# Mutating a minibinder against a thioredoxin domain-containing protein

The binder covers a patch where helices, strands and loops meet on a thioredoxin domain-containing protein from Fusobacteriia. Greasy side chains lie there among several lysines and a glutamate. All structures and binding outcomes here are computer predictions, not measurements.

Target sequence: MNLDKITQTIKCEEIVILFIKSRSCNVCTELLLKVEDVVEEEKIKFIDIYIEDNREVGSKYNVFTAPTIIMFAMGKEVYREGRFLRVSELKDKIYKYKKLLL

Starting binder, 92 residues: QFEEAYELLAEQLDPFLAGDDDFIEELFNGDPDDPDFRRQIRIFGIITDAFDERSYDQFVAENGLNAEQARALRRYIRELKVLVALYREQNQ

Predicted complex (target, then binder):
């Protein structure tokens, strides 16, 4: 998925989670599975990309390390976390913005 | 306070429906130490805290909005809700 499509998705969807990973990232696979379970359960629009294939995306969103997980609400970044992401914190942010946007 | 906020919303809605969506980005870039910016955010907070489906329906009816305009209004209010929430998080 190219930058234009990612940007359009973030602009048009109510809530989007962008997961930026690297092929050299040992913890990315395990964290990805956990985040995938949350976004499936909560029916959140989800995009995962390799930074190596998407350098423009890394530049646009100031991503310097993998993993980086960014949540957007109404096109605006509202949450960002790296490898120490806790599922409970992600769920809390999702619930907050789902409730706000009802 | 609500009636004032309602009139501000109506004024901002016309530029937004005409395709001028830079207003939200400019609000994001406002100086939180500027009293005019803080007042504007406080007024939008009043709108977004009180704006429910009844207020939405009333605004649509009173301003003669068609279906496309009504959808744009709902999106606009939701964008304002996020901006107010981010401002409140940063200034707690």
């Amino acid at each position: 998925m190219n930058l234009d499509k990612i940007t359009q998705t973030i602009k048009c969807e109510e809530i989007v989670i962008l997961f930026i990973k690297s092929r050299s990232c040992n913890v990315c696979t395990e964290l990805l599975l956990k985040v995938e379970d949350v976004v499936e359960e909560e029916k959140i629009k989800f995009i995962d990309i390799y930074i190596e294939d998407n350098r423009e995306v890394g530049s646009k969103y100031n991503v310097f390390t993998a993993p980086t997980i960014i949540m957007f609400a109404m096109g605006k970044e509202v949450y960002r976390e790296g490898r120490f992401l806790r599922v409970s914190e992600l769920k809390d942010k999702i619930y907050k913005y789902k409730k706000l946007l009802l | 306070q609500f009636e004032e906020a309602y009139e501000l919303l109506a004024e901002q809605l016309d530029p937004f429906l005409a395709g001028d969506d830079d207003f939200i980005e400019e609000l994001f870039n406002g100086d939180p130490d500027d009293p005019d910016f803080r007042r504007q955010i406080r007024i939008f907070g009043i709108i977004t805290d009180a704006f429910d489906e009844r207020s939405y329906d009333q605004f649509v009816a009173e301003n003669g909005l068609n279906a496309e305009q009504a959808r744009a209004l709902r999106r606009y209010i939701r964008e304002l809700k996020v901006l107010v929430a981010l401002y409140r998080e940063q200034n707690q």

The binder's fifth helix lies along the target, with its second helix alongside. Each mutant is built on and compared with the parent sequence, the best design so far. Mutations are always in the binder.

## Lys81Val

Problem: Where does Lys81Val stand against the parent sequence in predicted binding?

Solution: About level, so the parent stays. In the fifth helix, lysine packs against target Leu100 and hydrogen-bonds to its backbone. Valine gives up that bond but touches both Leu100 and Leu101, apparently an even trade.

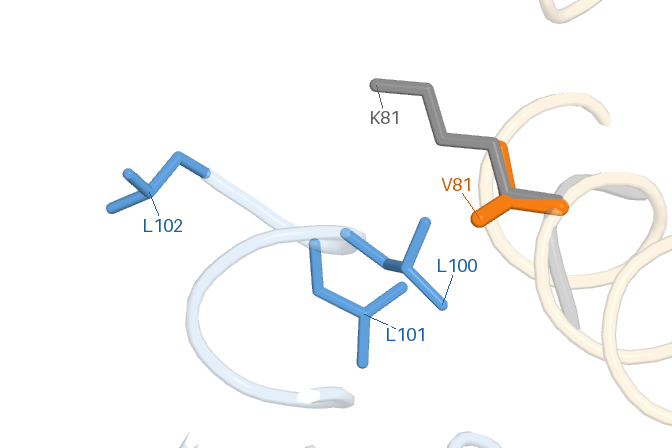
Lys81Val beside target Leu100, Leu101 and Leu102, with the old side chain gray, the new one orange and target residues blue. Dashes in these pictures mark polar contacts in a single prediction; the text follows the consensus of the predictions, so the two can differ.

## Phe28Asp

Problem: Would dropping Phe28Asp mean missing a better predicted binder?

Solution: No, it fares about the same and is left behind. The second-helix phenylalanine rests on target Lys76, whereas aspartate finds no lasting partner. Binder Leu27 and Val82 pick up contacts with that lysine, perhaps compensating.

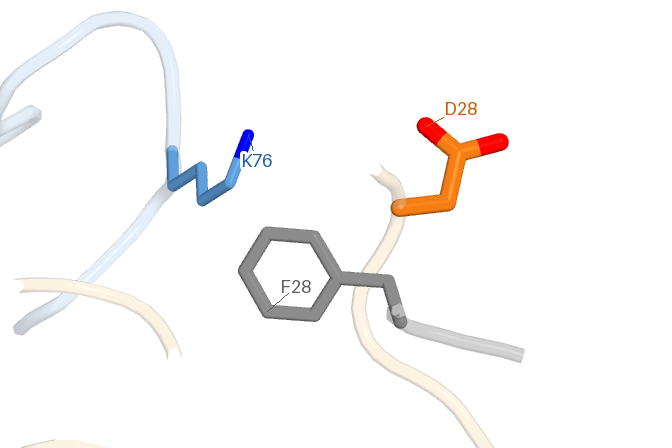
Phe28Asp with target Lys76.

## Glu25Tyr, Phe28Leu, Arg78Ile and Leu86Lys

Problem: Do these mutations together do anything to predicted binding?

Solution: Yes, they weaken it greatly and are discarded. They remove the salt bridges from binder Glu25 to target Lys76 and from binder Arg78 to target Glu14. The mutant has no reliable placement on the target, so new contacts cannot be read, and no single mutation can be blamed.

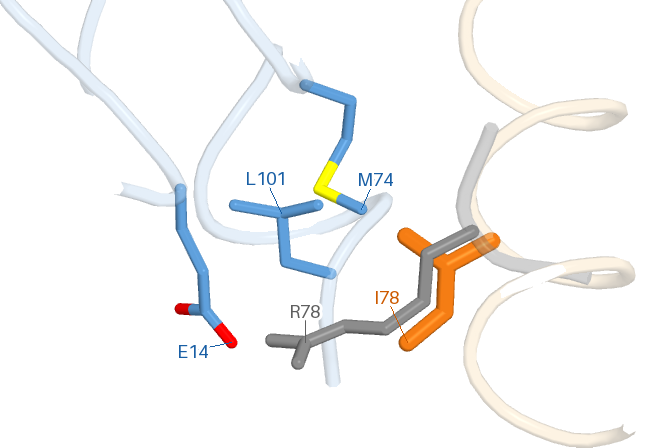
Arg78Ile with target Glu14, Met74 and Leu101.

## Glu89Asp

Problem: Is the binder improved by Glu89Asp?

Solution: It appears not; predicted binding is much the same, and glutamate stays. Near the end of the fifth helix, the shorter aspartate keeps the salt bridges to target Lys93 and Lys96 but loses the hydrogen bond to Tyr97. That bond seems dispensable while the charge remains.

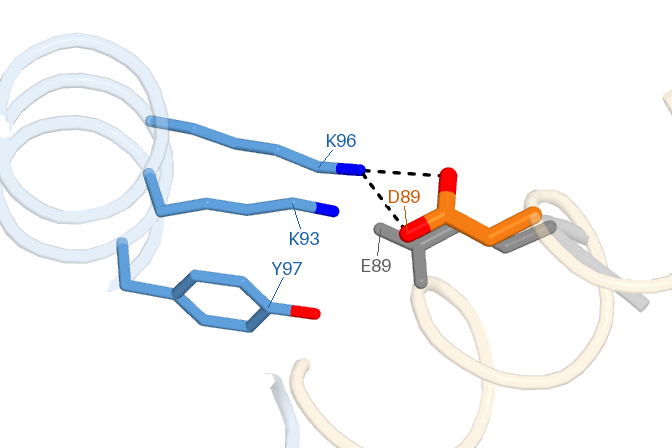
Glu89Asp with target Lys93, Lys96 and Tyr97.

## Glu89Ile

Problem: Can you order Glu89Ile without expecting to lose binding?

Solution: No, predicted binding drops, so the parent stands. Isoleucine only grazes target Lys96 and Tyr97, and the salt bridges vanish. Since aspartate is tolerated, the missing negative charge is the likely cause.

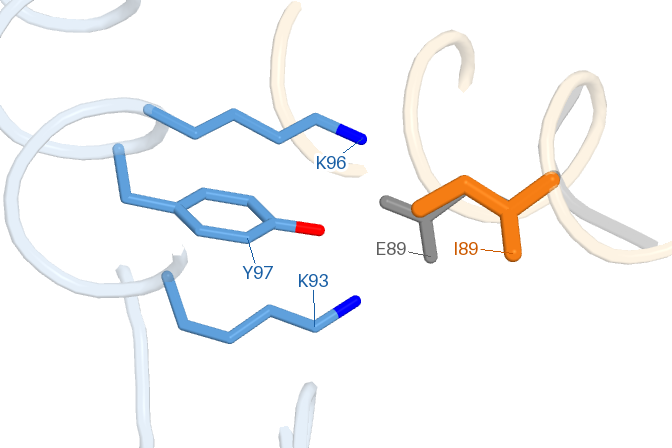
Glu89Ile with target Lys93, Lys96 and Tyr97.

## Glu79Gln

Problem: How does Glu79Gln compare with the parent in modelled binding?

Solution: It comes out ahead and joins the parent sequence. Both side chains pack against target Met74 from the fifth helix, and binder Arg78 loses some packing on target Glu14, so the contacts do not explain the gain. Possibly a neutral amide sits more comfortably than a charge beside greasy methionine.

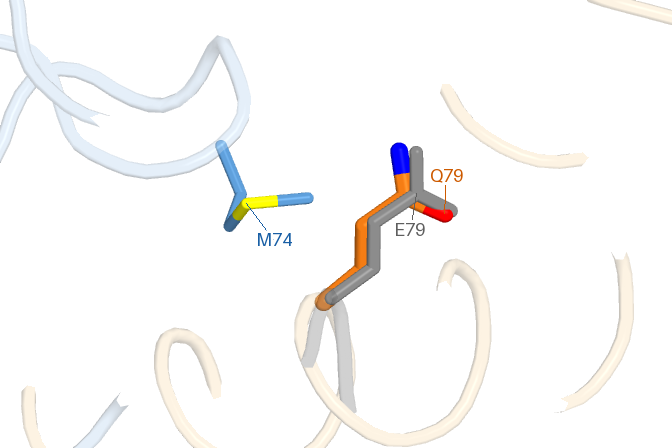
Glu79Gln with target Met74.

## Phe28Tyr, Arg75Tyr, Gln79Leu and Val82Phe

Problem: If you skip this combination, do you miss a better predicted binder?

Solution: No, computed binding declines, and it is set aside. Tyr28 adds a hydrogen bond to the target's Met74 backbone, Tyr75 keeps arginine's bond to the Lys11 backbone, and Leu79 still touches Met74. Phe82 reaches target Leu100 and Leu101 but leaves Lys76, while binder Arg78, Lys81 and Leu86 each lose packing. The bulky ring may displace its neighbors, though this mutant cannot isolate that effect.

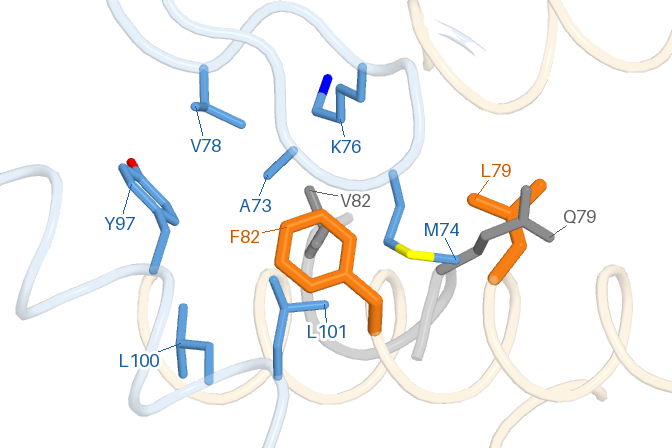
Val82Phe and Gln79Leu with target residues including Ala73, Met74, Tyr97 and Leu100.

## Val82Met

Problem: Does Val82Met change predicted binding at all?

Solution: Yes, it weakens it sharply, so valine stays. Valine sits mid-interface among target Ala73, Met74, Lys76 and Tyr97. Methionine trades Lys76 for Leu101, while binder Gln79 loses target Met74 and binder Leu86 loses target Val78. New polar contacts elsewhere do not rescue it. As with phenylalanine, the site seems too tight for a larger side chain.

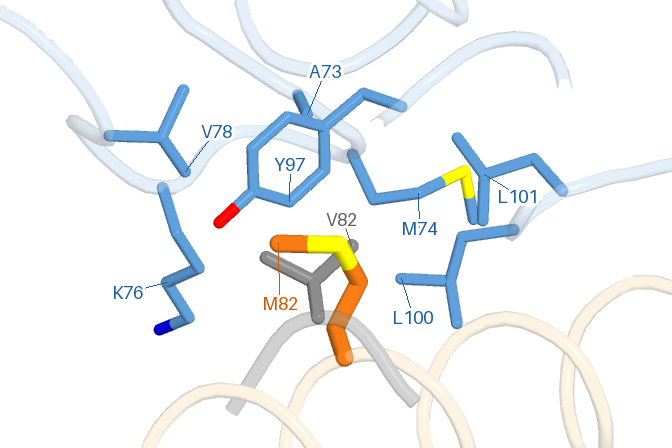
Val82Met with target residues including Ala73, Met74, Lys76 and Tyr97.

## Lys81Pro

Problem: Does Lys81Pro make a better binder?

Solution: It appears not; predicted binding is far worse, and the mutant is dropped. Lysine leans on target Leu100, but with proline the model finds no convincing complex. Valine is tolerated here, so the likely trouble is that proline, lacking a backbone amide hydrogen, disrupts the fifth helix.

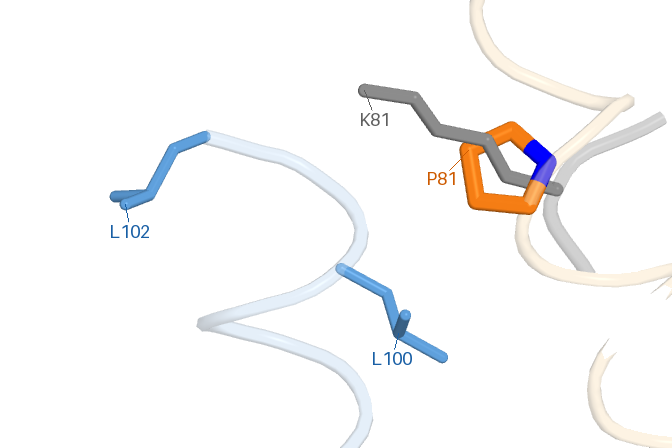
Lys81Pro with target Leu100 and Leu102.

## Arg78Phe, Gln79Met, Leu86Trp and Glu89Tyr

Problem: Can you order this mutant and expect binding to hold?

Solution: No, predicted binding falls steeply, and the parent is retained. Phe78 spreads over target Glu14, Ile15, Met74, Leu100 and Leu101, and Met79 still meets Met74. Trp86 keeps target Lys76 but loses Val78, and Tyr89 merely brushes Lys93 and Lys96. Added greasy contact probably cannot replace the salt bridges lost at binder positions 78 and 89, though the individual effects are unresolved.

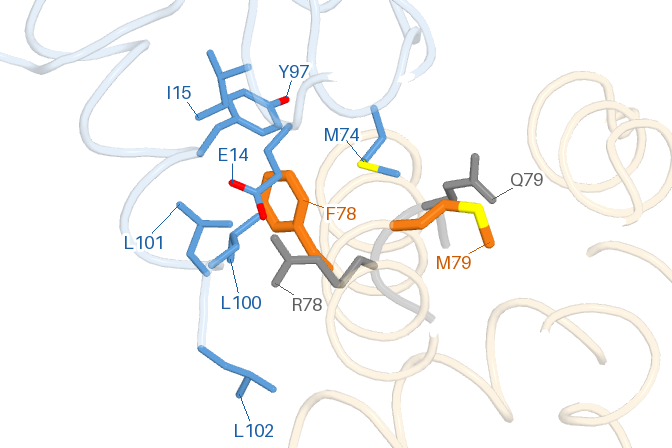
Arg78Phe and Gln79Met with target residues including Glu14, Ile15, Met74 and Leu101.

## Arg78Ile

Problem: Where does Arg78Ile alone stand in predicted binding?

Solution: Behind the parent, which keeps arginine. Isoleucine preserves packing on target Met74 and Leu101 but loses the Glu14 salt bridge and the hydrogen bond to the Leu101 backbone. Arginine's charged tip therefore seems to matter, beyond its greasy stem.

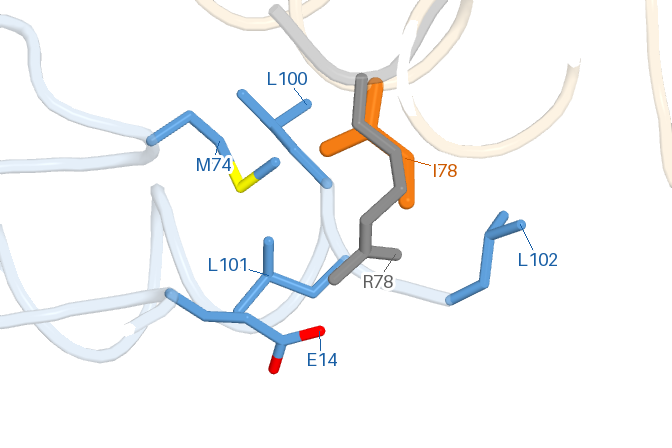
Arg78Ile with target residues including Glu14, Met74 and Leu101.

## Phe28Ala

Problem: Would leaving out Phe28Ala cost you a better binder?

Solution: No, predicted binding is about equal, and the parent is unchanged. Phenylalanine packs on target Lys76 and forms a backbone hydrogen bond with it. Alanine hardly reaches that lysine, but binder Leu83 gains contact with it. As with aspartate, the ring looks replaceable.

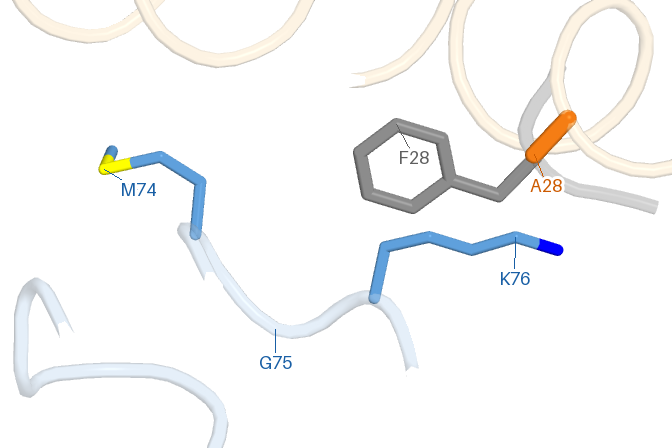
Phe28Ala with target Met74, Gly75 and Lys76.

## Arg75Glu

Problem: Does Arg75Glu have any effect on modelled binding?

Solution: Yes, it weakens it, so arginine remains. From the fifth helix, arginine donates a hydrogen bond to the backbone of target Lys11. Glutamate cannot donate that bond and only skims Met74, which plausibly explains the loss.

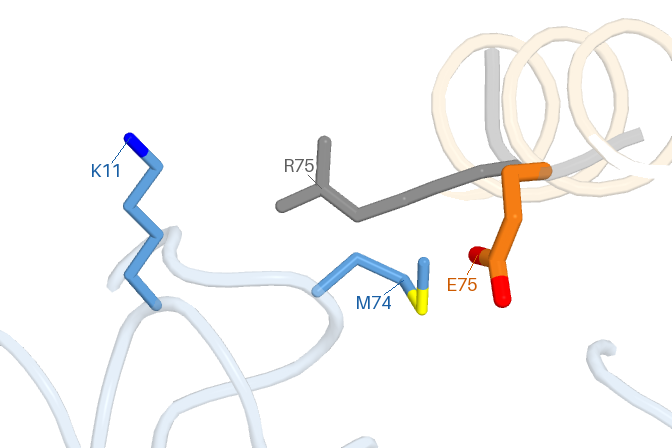
Arg75Glu with target Lys11 and Met74.

## Leu86Ser

Problem: Is Leu86Ser an improvement?

Solution: It appears so; predicted binding rises, and serine joins Gln79 in the parent sequence. The fifth-helix leucine packs on target Lys76 and Val78, while serine touches them, Glu77 and Tyr97 only lightly. Binder Phe28 gains packing on target Gly75, and binder Leu83 on Lys76. A smaller residue may let its neighbors settle closer.

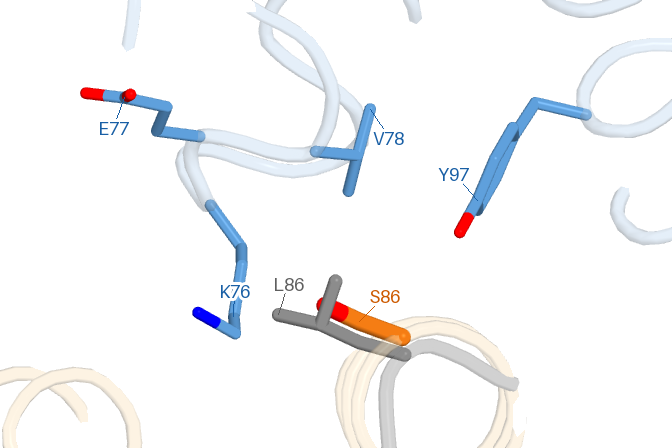
Leu86Ser with target Lys76, Glu77, Val78 and Tyr97.

## Leu83Phe

Problem: Can you order Leu83Phe without worrying about predicted binding?

Solution: No, it likely drops, so leucine stays. Either side chain packs on target Lys76, but with phenylalanine here, binder Phe28 loses target Gly75. The ring may crowd the place where the second and fifth helices meet the target.

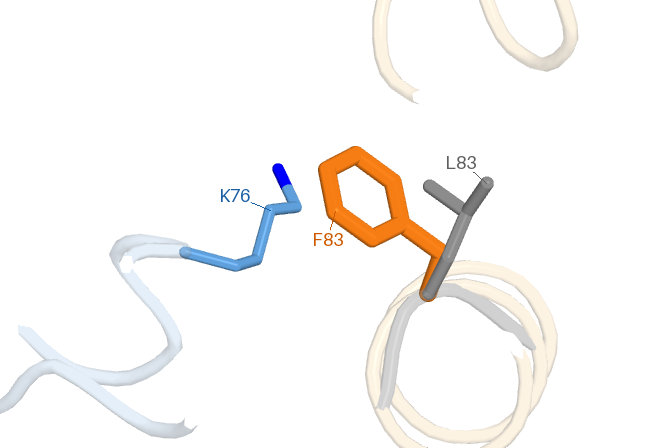
Leu83Phe with target Lys76.

## Glu7Gln, Phe28Tyr, Ala50Gln and Ala85Val

Problem: Where does this combination stand against the parent in predicted binding?

Solution: Ahead, and all its mutations are kept. Tyr28 retains packing on target Gly75 and Lys76, adding contact with Met74 and a hydrogen bond to its backbone. Val85 extends alanine's contact with target Tyr97 to Leu100, and binder Ser86 now hydrogen-bonds to target Lys76. Positions 7 and 50, in the first and third helices, make no sustained target contact before or after. No mutation can take sole credit, and Tyr28 also appears in an earlier, poorer mutant.

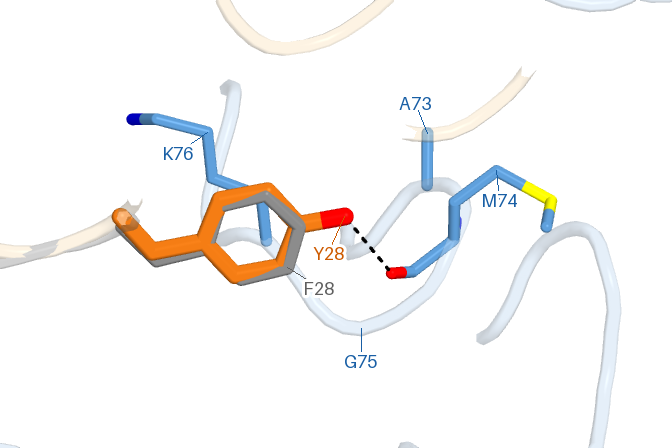
Phe28Tyr with target Ala73, Met74, Gly75 and Lys76.

## What this target wants from a binder

The best design carries Glu7Gln, Phe28Tyr, Ala50Gln, Glu79Gln, Ala85Val and Leu86Ser. Its predicted binding is far better than the starting binder's, and its interface is modelled with confidence.

Final binder: QFEEAYQLLAEQLDPFLAGDDDFIEELYNGDPDDPDFRRQIRIFGIITDQFDERSYDQFVAENGLNAEQARALRRYIRQLKVLVVSYREQNQ

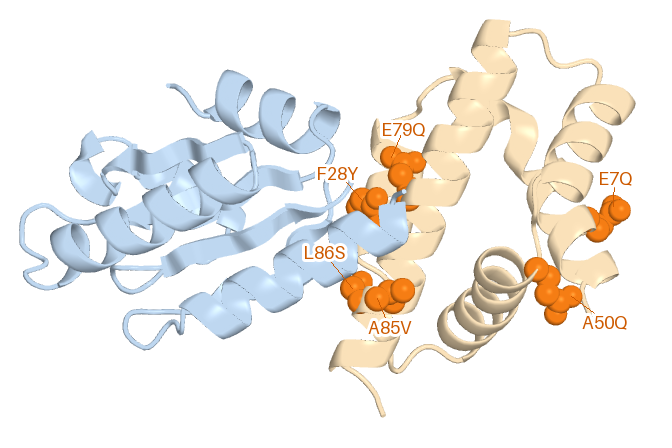
The whole final complex, with the target pale blue, the binder pale orange and side chains that differ from the start as orange spheres.

The predictions favor an intact fifth helix with compact side chains in the middle. Binder Val82 fits among target Ala73, Met74, Tyr97 and Leu101, flanked by Leu83, Val85 and a small Ser86. Glutamine is preferred to glutamate at binder position 79, beside target Met74.

Around this center, they favor matching polar groups: binder Arg75 for the target's Lys11 backbone, Arg78 for Glu14 and the Leu101 backbone, and an acid at position 89 for Lys93 and Lys96. Binder Asp21 also pairs with target Lys11, though it is untested by mutation. Position 28 is permissive, and position 81 accepts lysine or valine.

The predictions argue against extra bulk at binder positions 82 and 83, proline at 81, an acid at 75, and greasy replacements for the charges at 78 and 89.